Q: The target is the phosphohistidine phosphatase SixA from Methanoregula.

Target sequence: MDLYLLRHGKAGQSPGGFDDNTRPLTAEGKKEIRNAGRFLKKRKIRFDGIATSPLLRARETAEIVAKVTGAKEDPAIWDELAPNGDPDTLCYQASQYGDDAVLLLVGHEPSLAGLISRVIAREGSASVALGKGGLAKIRHFSFEHSPSGELQWLLTSGLLSEME

Starting nanobody sequence: QVQLQESGGGLVQAGGSLRLSCAASGQTSGLAIMGWFRQAPGKEREFVALIFLLSGDTYYADSVQGRFTISRDNAETTVYLQMNSLKPEDTAVYYCAAETLVISRSGPDKVYWGQGTQVTVSS

Computed backbone of the complex, before any changes:
């Protein structure tokens, strides 16, 4: 299966100032995510599923990509994509899609970079960072006791903005 | 730090061909993406082509799809842009760009730019 990993865009302060879960995207963050969505649309990527963290900034990110790419269904909320989500449970849940499936996961650091690191290096020994609005593709993703696949590319929000 | 040097620009008649080269030097071991952008006089810089060095996958702007081909050498330190069926609208300064794989969580993302090479397509 093809697995796309997207870190939420730049976020502002929550209403009321204290609840991290309700921090919305900034205008700049929404622009960053539209850039990522347009790249995917131009490559004619159709997702069989879009899953997102329950946090507002991730849900807004997933909704923007779903809209720009013309997804037929709303993004699914997966607690495993939250910052404290279990990485093996996340991999297992993603792996339940078929071998030809195309799945987008919208989440946070360090969990997304941790998944990439485990795919490209034994025991997750490689250190990779996925910036806000950064987008990565893993091909031939599978999971038994550990995630496997091939990191095909990683794009920063900076490079995506230059591609407009 | 990475330095990028373009070459191969010039004057060509419409329907002709050119091949651009971009040589990367310096700390190239972390390069993940190389590509081409262009800027026509009085216009904004626009995307042309990318090659993803990890996979060899390529991506093109709609305006050049089917006419331009991006490729790399075996050492992955030089990228080429083969431009066929050139049109006057392809006249621009062509810039090489590169991006490194971010290995450190604290490091900023960087896009490296070349100095540019002029391509002029006469009608």
């Amino acid at each position: 299966m093809d697995l796309y990993l997207l870190r939420h865009g730049k976020a502002g302060q929550s209403p009321g100032g204290f609840d991290d879960n309700t921090r919305p995207l900034t205008a700049e963050g929404k622009k960053e995510i539209r850039n990522a969505g347009r790249f995917l649309k131009k490559r004619k990527i159709r997702f069989d599923g879009i899953a997102t963290s329950p946090l507002l900034r991730a849900r807004e990110t997933a909704e923007i990509v779903a809209k720009v790419t013309g997804a037929k269904e709303d993004p699914a909320i997966w607690d495993e994509l939250a910052p404290n989500g279990d990485p093996d449970t996340l991999c297992y849940q993603a792996s339940q899609y078929g071998d030809d499936a195309v799945l987008l996961l919208v989440g946070h650091e360090p969990s997304l970079a941790g998944l990439i690191s485990r795919v490209i290096a034994r025991e997750g020994s490689a250190s990779v960072a996925l910036g806000k609005g950064g987008l990565a593709k893993i091909r031939h993703f599978s999971f038994e006791h550990s995630p496997s696949g091939e990191l095909q590319w990683l794009l920063t929000s900076g490079l995506l903005s230059e591609m407009e | 730090q990475v330095q990028l040097q373009e070459s191969g620009g010039g004057l060509v008649q419409a329907g002709g061909s050119l091949r651009l080269s971009c040589a990367a030097s310096g700390q190239t071991s972390g390069l993940a993406i190389m590509g081409w952008f262009r800027q026509a006089p009085g216009k904004e810089r626009e995307f042309v082509a990318l090659i993803f060095l990890l996979s060899g996958d390529t991506y093109y702007a709609d305006s050049v799809q089917g006419r331009f081909t991006i490729s790399r050498d075996n050492a992955e330190t030089t990228v080429y842009l083969q431009m066929n069926s050139l049109k006057p609208e392809d006249t621009a300064v062509y810039y090489c760009a590169a991006e490194t794989l971010v290995i450190s969580r604290s490091g900023p993302d960087k896009v490296y730019w070349g100095q540019g090479t002029q391509v002029t397509v006469s009608s």

A: All structures and binding effects here are predictions, and none of these binders has been made or tested.

Q: Numbering each chain sequentially, what does the binder substitution D57T do?

A: Asp57, in CDR2, forms a salt bridge with target Arg43. With threonine, predicted binding is much weaker, and the candidate has no reliable placement on the target. Losing the negative charge is a likely cause.

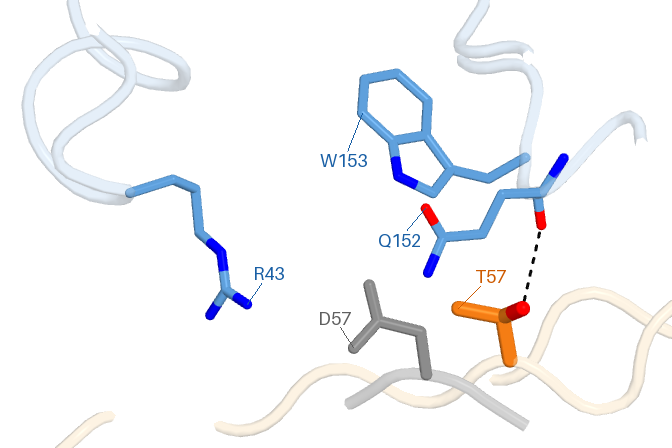
D57T beside target Arg43, Gln152 and Trp153, with the old side chain gray, the new one orange and target residues blue. In every panel, a dashed line is a polar contact in that particular model; the description keeps to bonds found in a majority of the models.

Q: What about I33V, in CDR1?

A: Ile33 rests against target Leu155 and Leu159. Predicted binding is stronger, so this candidate becomes the parent, the design on which further substitutions are made. Val33 keeps only Leu159, which binder Leu50 now also reaches. Trimming a methyl group may let these hydrophobic surfaces settle together better.

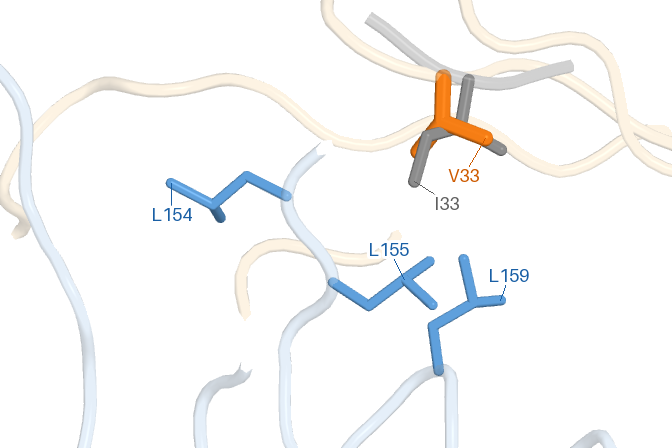
I33V with target Leu154, Leu155 and Leu159.

Q: How does F52Y fare?

A: Phe52, in CDR2, lies against target Trp153 and Leu155. Tyrosine makes predicted binding far weaker, and no convincing bound arrangement emerges. Its added hydroxyl may be too bulky or too polar for this hydrophobic patch.

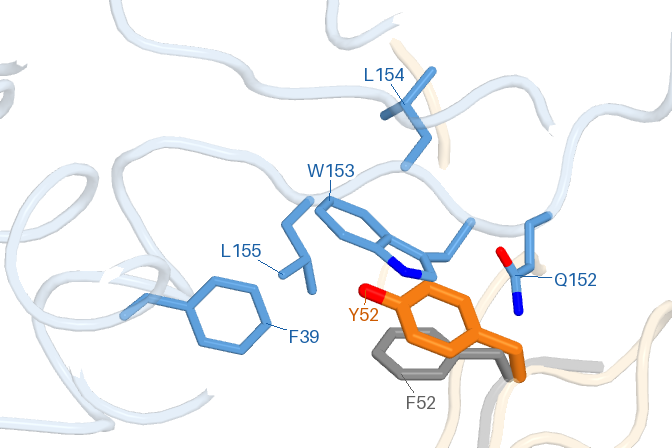
F52Y laid onto the parent's pose, near target Phe39, Trp153 and Leu155.

Q: And D57H?

A: In the current parent, Asp57 touches target Gln152 and hydrogen-bonds to it. Predicted binding is weaker with histidine. His57 meets Gln152 and Trp153, while binder Tyr59 gains a hydrogen bond to Trp153 but leaves target Met163, and binder Leu54 leaves target Leu151. The new contacts apparently cannot repay the lost charge and packing.

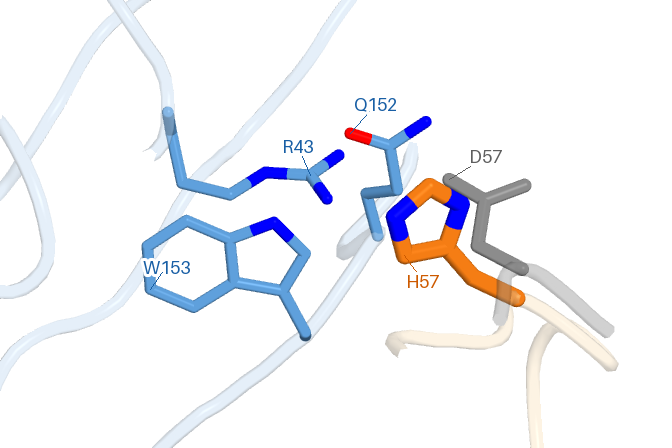
D57H with target Arg43, Gln152 and Trp153.

Q: What happens with F52V?

A: This removes the ring that meets target Trp153 and Leu155. The result is much weaker predicted binding, without a dependable model of the complex. Valine is hydrophobic, but probably too short to fill the same space.

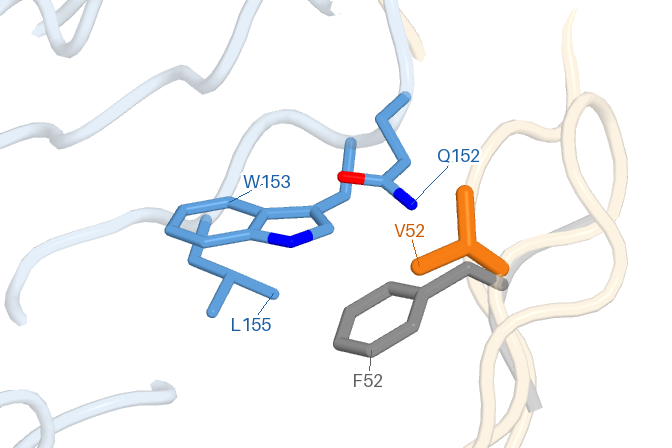
F52V near target Gln152, Trp153 and Leu155.

Q: What does L101H do in CDR3?

A: Leu101 sits against Leu154 on a target strand. Predicted binding becomes far weaker, and the candidate's position is uncertain. A polar, rigid imidazole ring probably suits this greasy surface poorly.

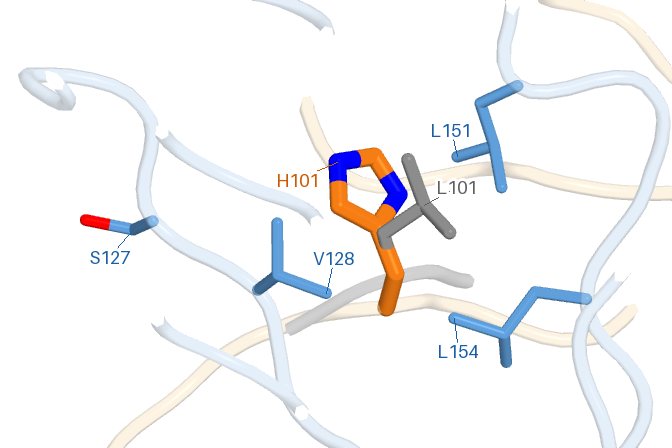
L101H among target Val128, Leu151 and Leu154.

Q: How about F52L?

A: Leucine replaces the aromatic side chain lying on target Trp153 and Leu155. Predicted binding is much weaker than the parent's, with no trustworthy pose to inspect. That suggests a sizeable hydrophobic group is not enough, and that the flat ring matters.

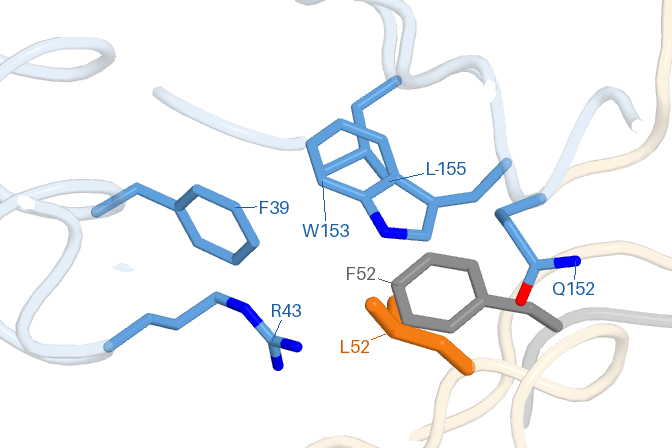
F52L with target Phe39, Trp153 and Leu155.

Q: What comes of I103V?

A: Ile103, in CDR3, only grazes target Ser127, Val128 and Ala129. Predicted binding is essentially unchanged, and the parent keeps isoleucine. Val103 brushes Ser127 alone, so these light contacts with the target loop seem to contribute little.

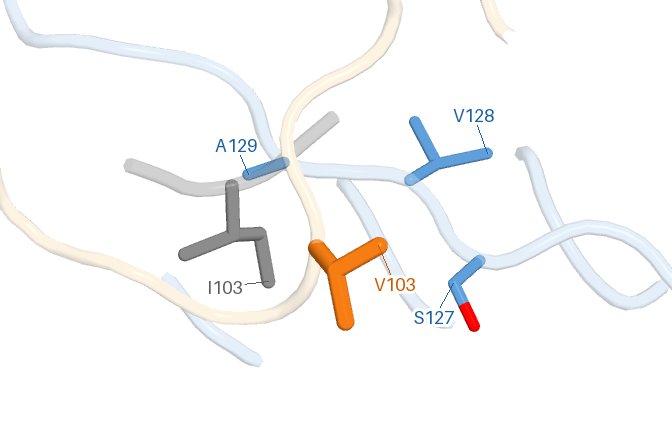
I103V beside target Ser127, Val128 and Ala129.

Q: And E99D, also in CDR3?

A: Glu99 hydrogen-bonds to both the backbone and side chain of target Thr156, and leans on that residue and Leu159. Predicted binding stays about level, so the substitution is not carried forward. The shorter Asp99 loses the backbone bond and Leu159, but keeps its side-chain bond and packing with Thr156, which may be sufficient.

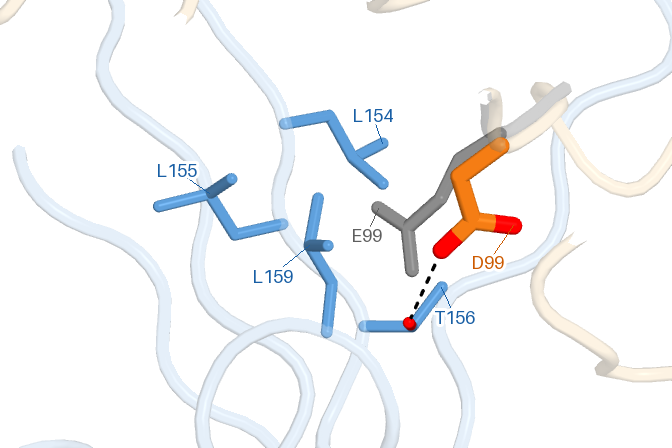
E99D near target Thr156 and Leu159.

Q: What is the effect of L101M?

A: This replaces the leucine touching target Leu154. There is little difference in predicted binding, and Leu101 stays. Met101 contacts target Val128 instead. A flexible, nonpolar chain can apparently find comparable packing nearby, which would explain why methionine is tolerated where histidine is not.

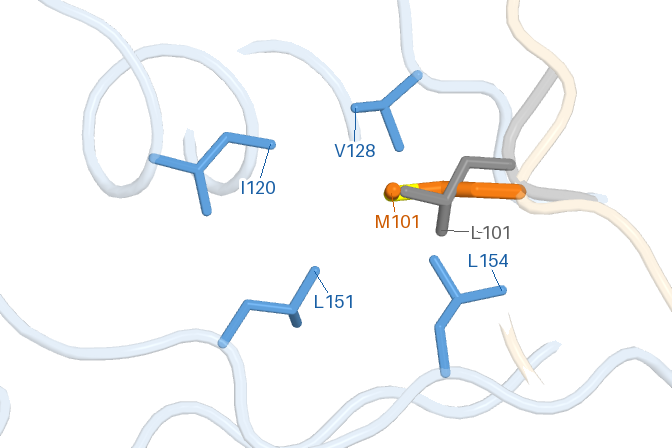
L101M with target Ile120, Val128, Leu151 and Leu154.

Q: How does D57E compare with the parent?

A: The parent's Asp57 is hydrogen-bonded to target Gln152. Glutamate gives stronger predicted binding, and this candidate is the new parent. Glu57 forms salt bridges with target Arg43 and Lys137, and binder Tyr59 picks up target Lys42. The extra methylene likely gives the carboxylate enough reach to engage both positive charges.

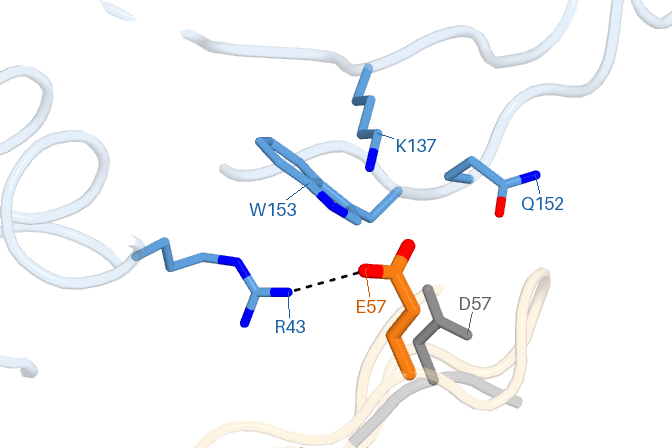
D57E with target Arg43, Lys137 and Gln152.

Q: What about A32S, in CDR1?

A: Ala32 has no consistent contact with the target. Predicted binding is stronger with serine, which joins Val33 and Glu57 in the parent. Ser32 makes only glancing contact with target Leu154, so the contacts do not explain the gain.

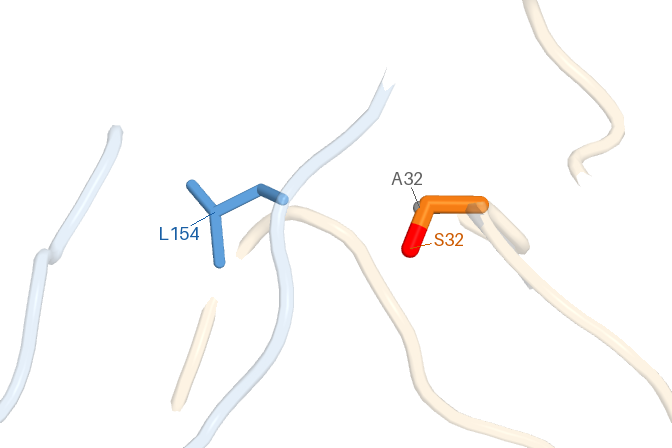
A32S beside target Leu154.

Q: What does F52T do?

A: In this parent, Phe52 nestles against target Phe39 as well as Trp153 and Leu155. Threonine leaves predicted binding far weaker. Thr52 retains only Trp153, and binder Tyr59 loses target Lys42, although binder Val33 reaches Leu155 and binder Glu57 hydrogen-bonds to Trp153. A small, polar side chain presumably cannot span the patch that the phenyl ring covers.

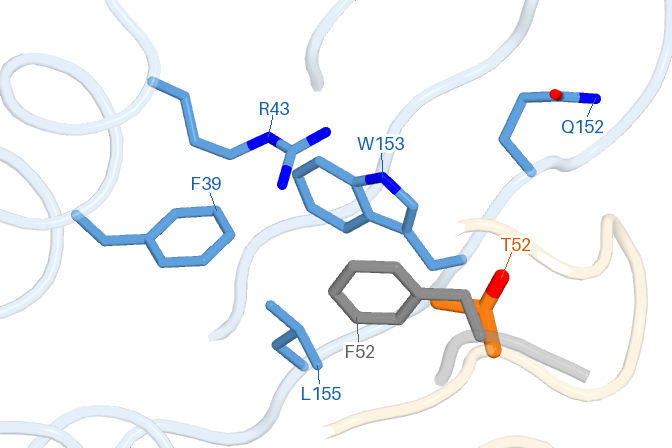
F52T among target Phe39, Trp153 and Leu155.

Q: And E57H?

A: Glu57 pairs with target Arg43 and Lys137. Predicted binding is much weaker for this candidate. His57 hydrogen-bonds to target Gln152 in place of the salt bridges, and binder Phe52, Leu54 and Tyr59 lose target Phe39, Leu151 and Lys42, respectively. Binder Leu50 and Glu99 add interactions with target Leu159, but the missing negative charge probably matters more.

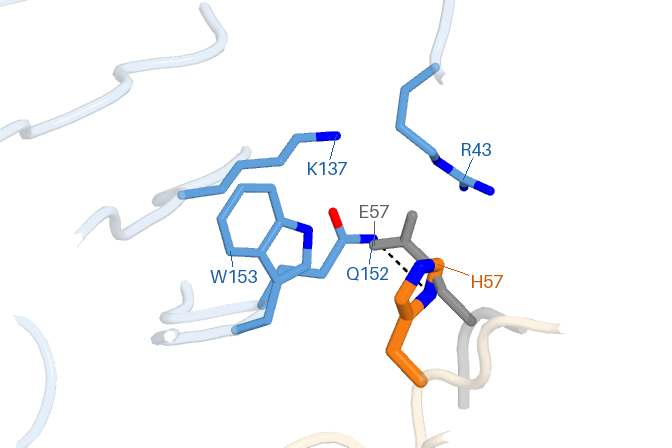
E57H near target Arg43, Lys137 and Gln152.

Q: What happens with E57P?

A: Proline takes the place of the glutamate bridging target Arg43 and Lys137. Predicted binding ends up far weaker. Pro57 simply rests on target Gln152. Binder Phe52, Tyr59 and Leu101 lose target Phe39, Lys42 and Leu151, respectively, while binder Leu50 gains target Leu159 and binder Ile103 gains target Ala129. Charge loss is again the likely reason, and proline may also strain the backbone.

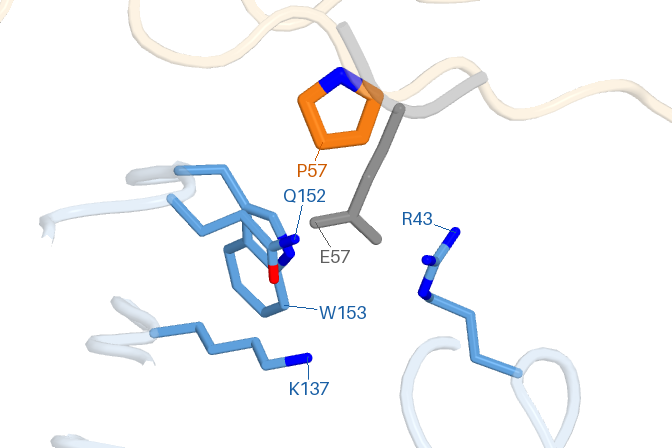
E57P with target Arg43, Lys137 and Gln152.

Q: Which design comes out best overall?

A: It is the one carrying A32S, I33V and D57E. Its predicted binding is much stronger than the starting nanobody's, and its interface is modelled with moderate confidence.

Its sequence is: QVQLQESGGGLVQAGGSLRLSCAASGQTSGLSVMGWFRQAPGKEREFVALIFLLSGETYYADSVQGRFTISRDNAETTVYLQMNSLKPEDTAVYYCAAETLVISRSGPDKVYWGQGTQVTVSS

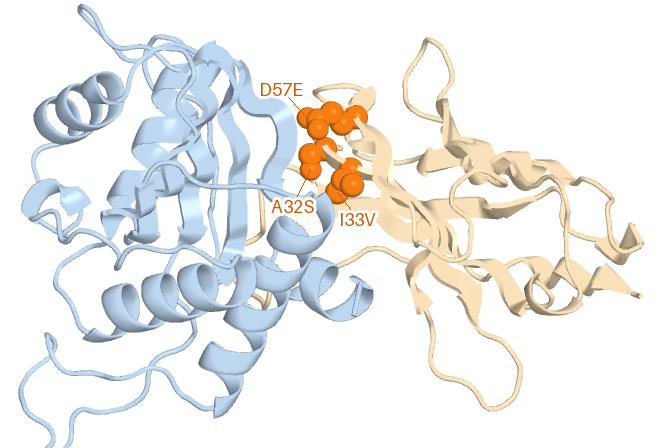
The whole final complex, with the target pale blue, the binder pale orange and the side chains from A32S, I33V and D57E as orange spheres.

Q: What does this target want from a binder?

A: The predictions favor phenylalanine at binder position 52, against target Phe39, Trp153 and Leu155, and an acidic residue at 57, preferably glutamate, which reaches target Arg43 and Lys137. In CDR1 they prefer valine to isoleucine at 33, beside target Leu159, and serine to alanine at 32, for unclear reasons.

CDR3 allows conservative changes: leucine or methionine at 101, either acid at 99 next to target Thr156, and isoleucine or valine at 103. The binder's framework residues Phe37, Arg45, Phe47 and Trp113 cover the target helix bearing Leu159, Glu162 and Met163, though no candidate probes their importance.

The predictions argue against giving up the negative charge at 57, placing a polar ring like histidine at 101, or replacing Phe52, even with something as similar as tyrosine or leucine.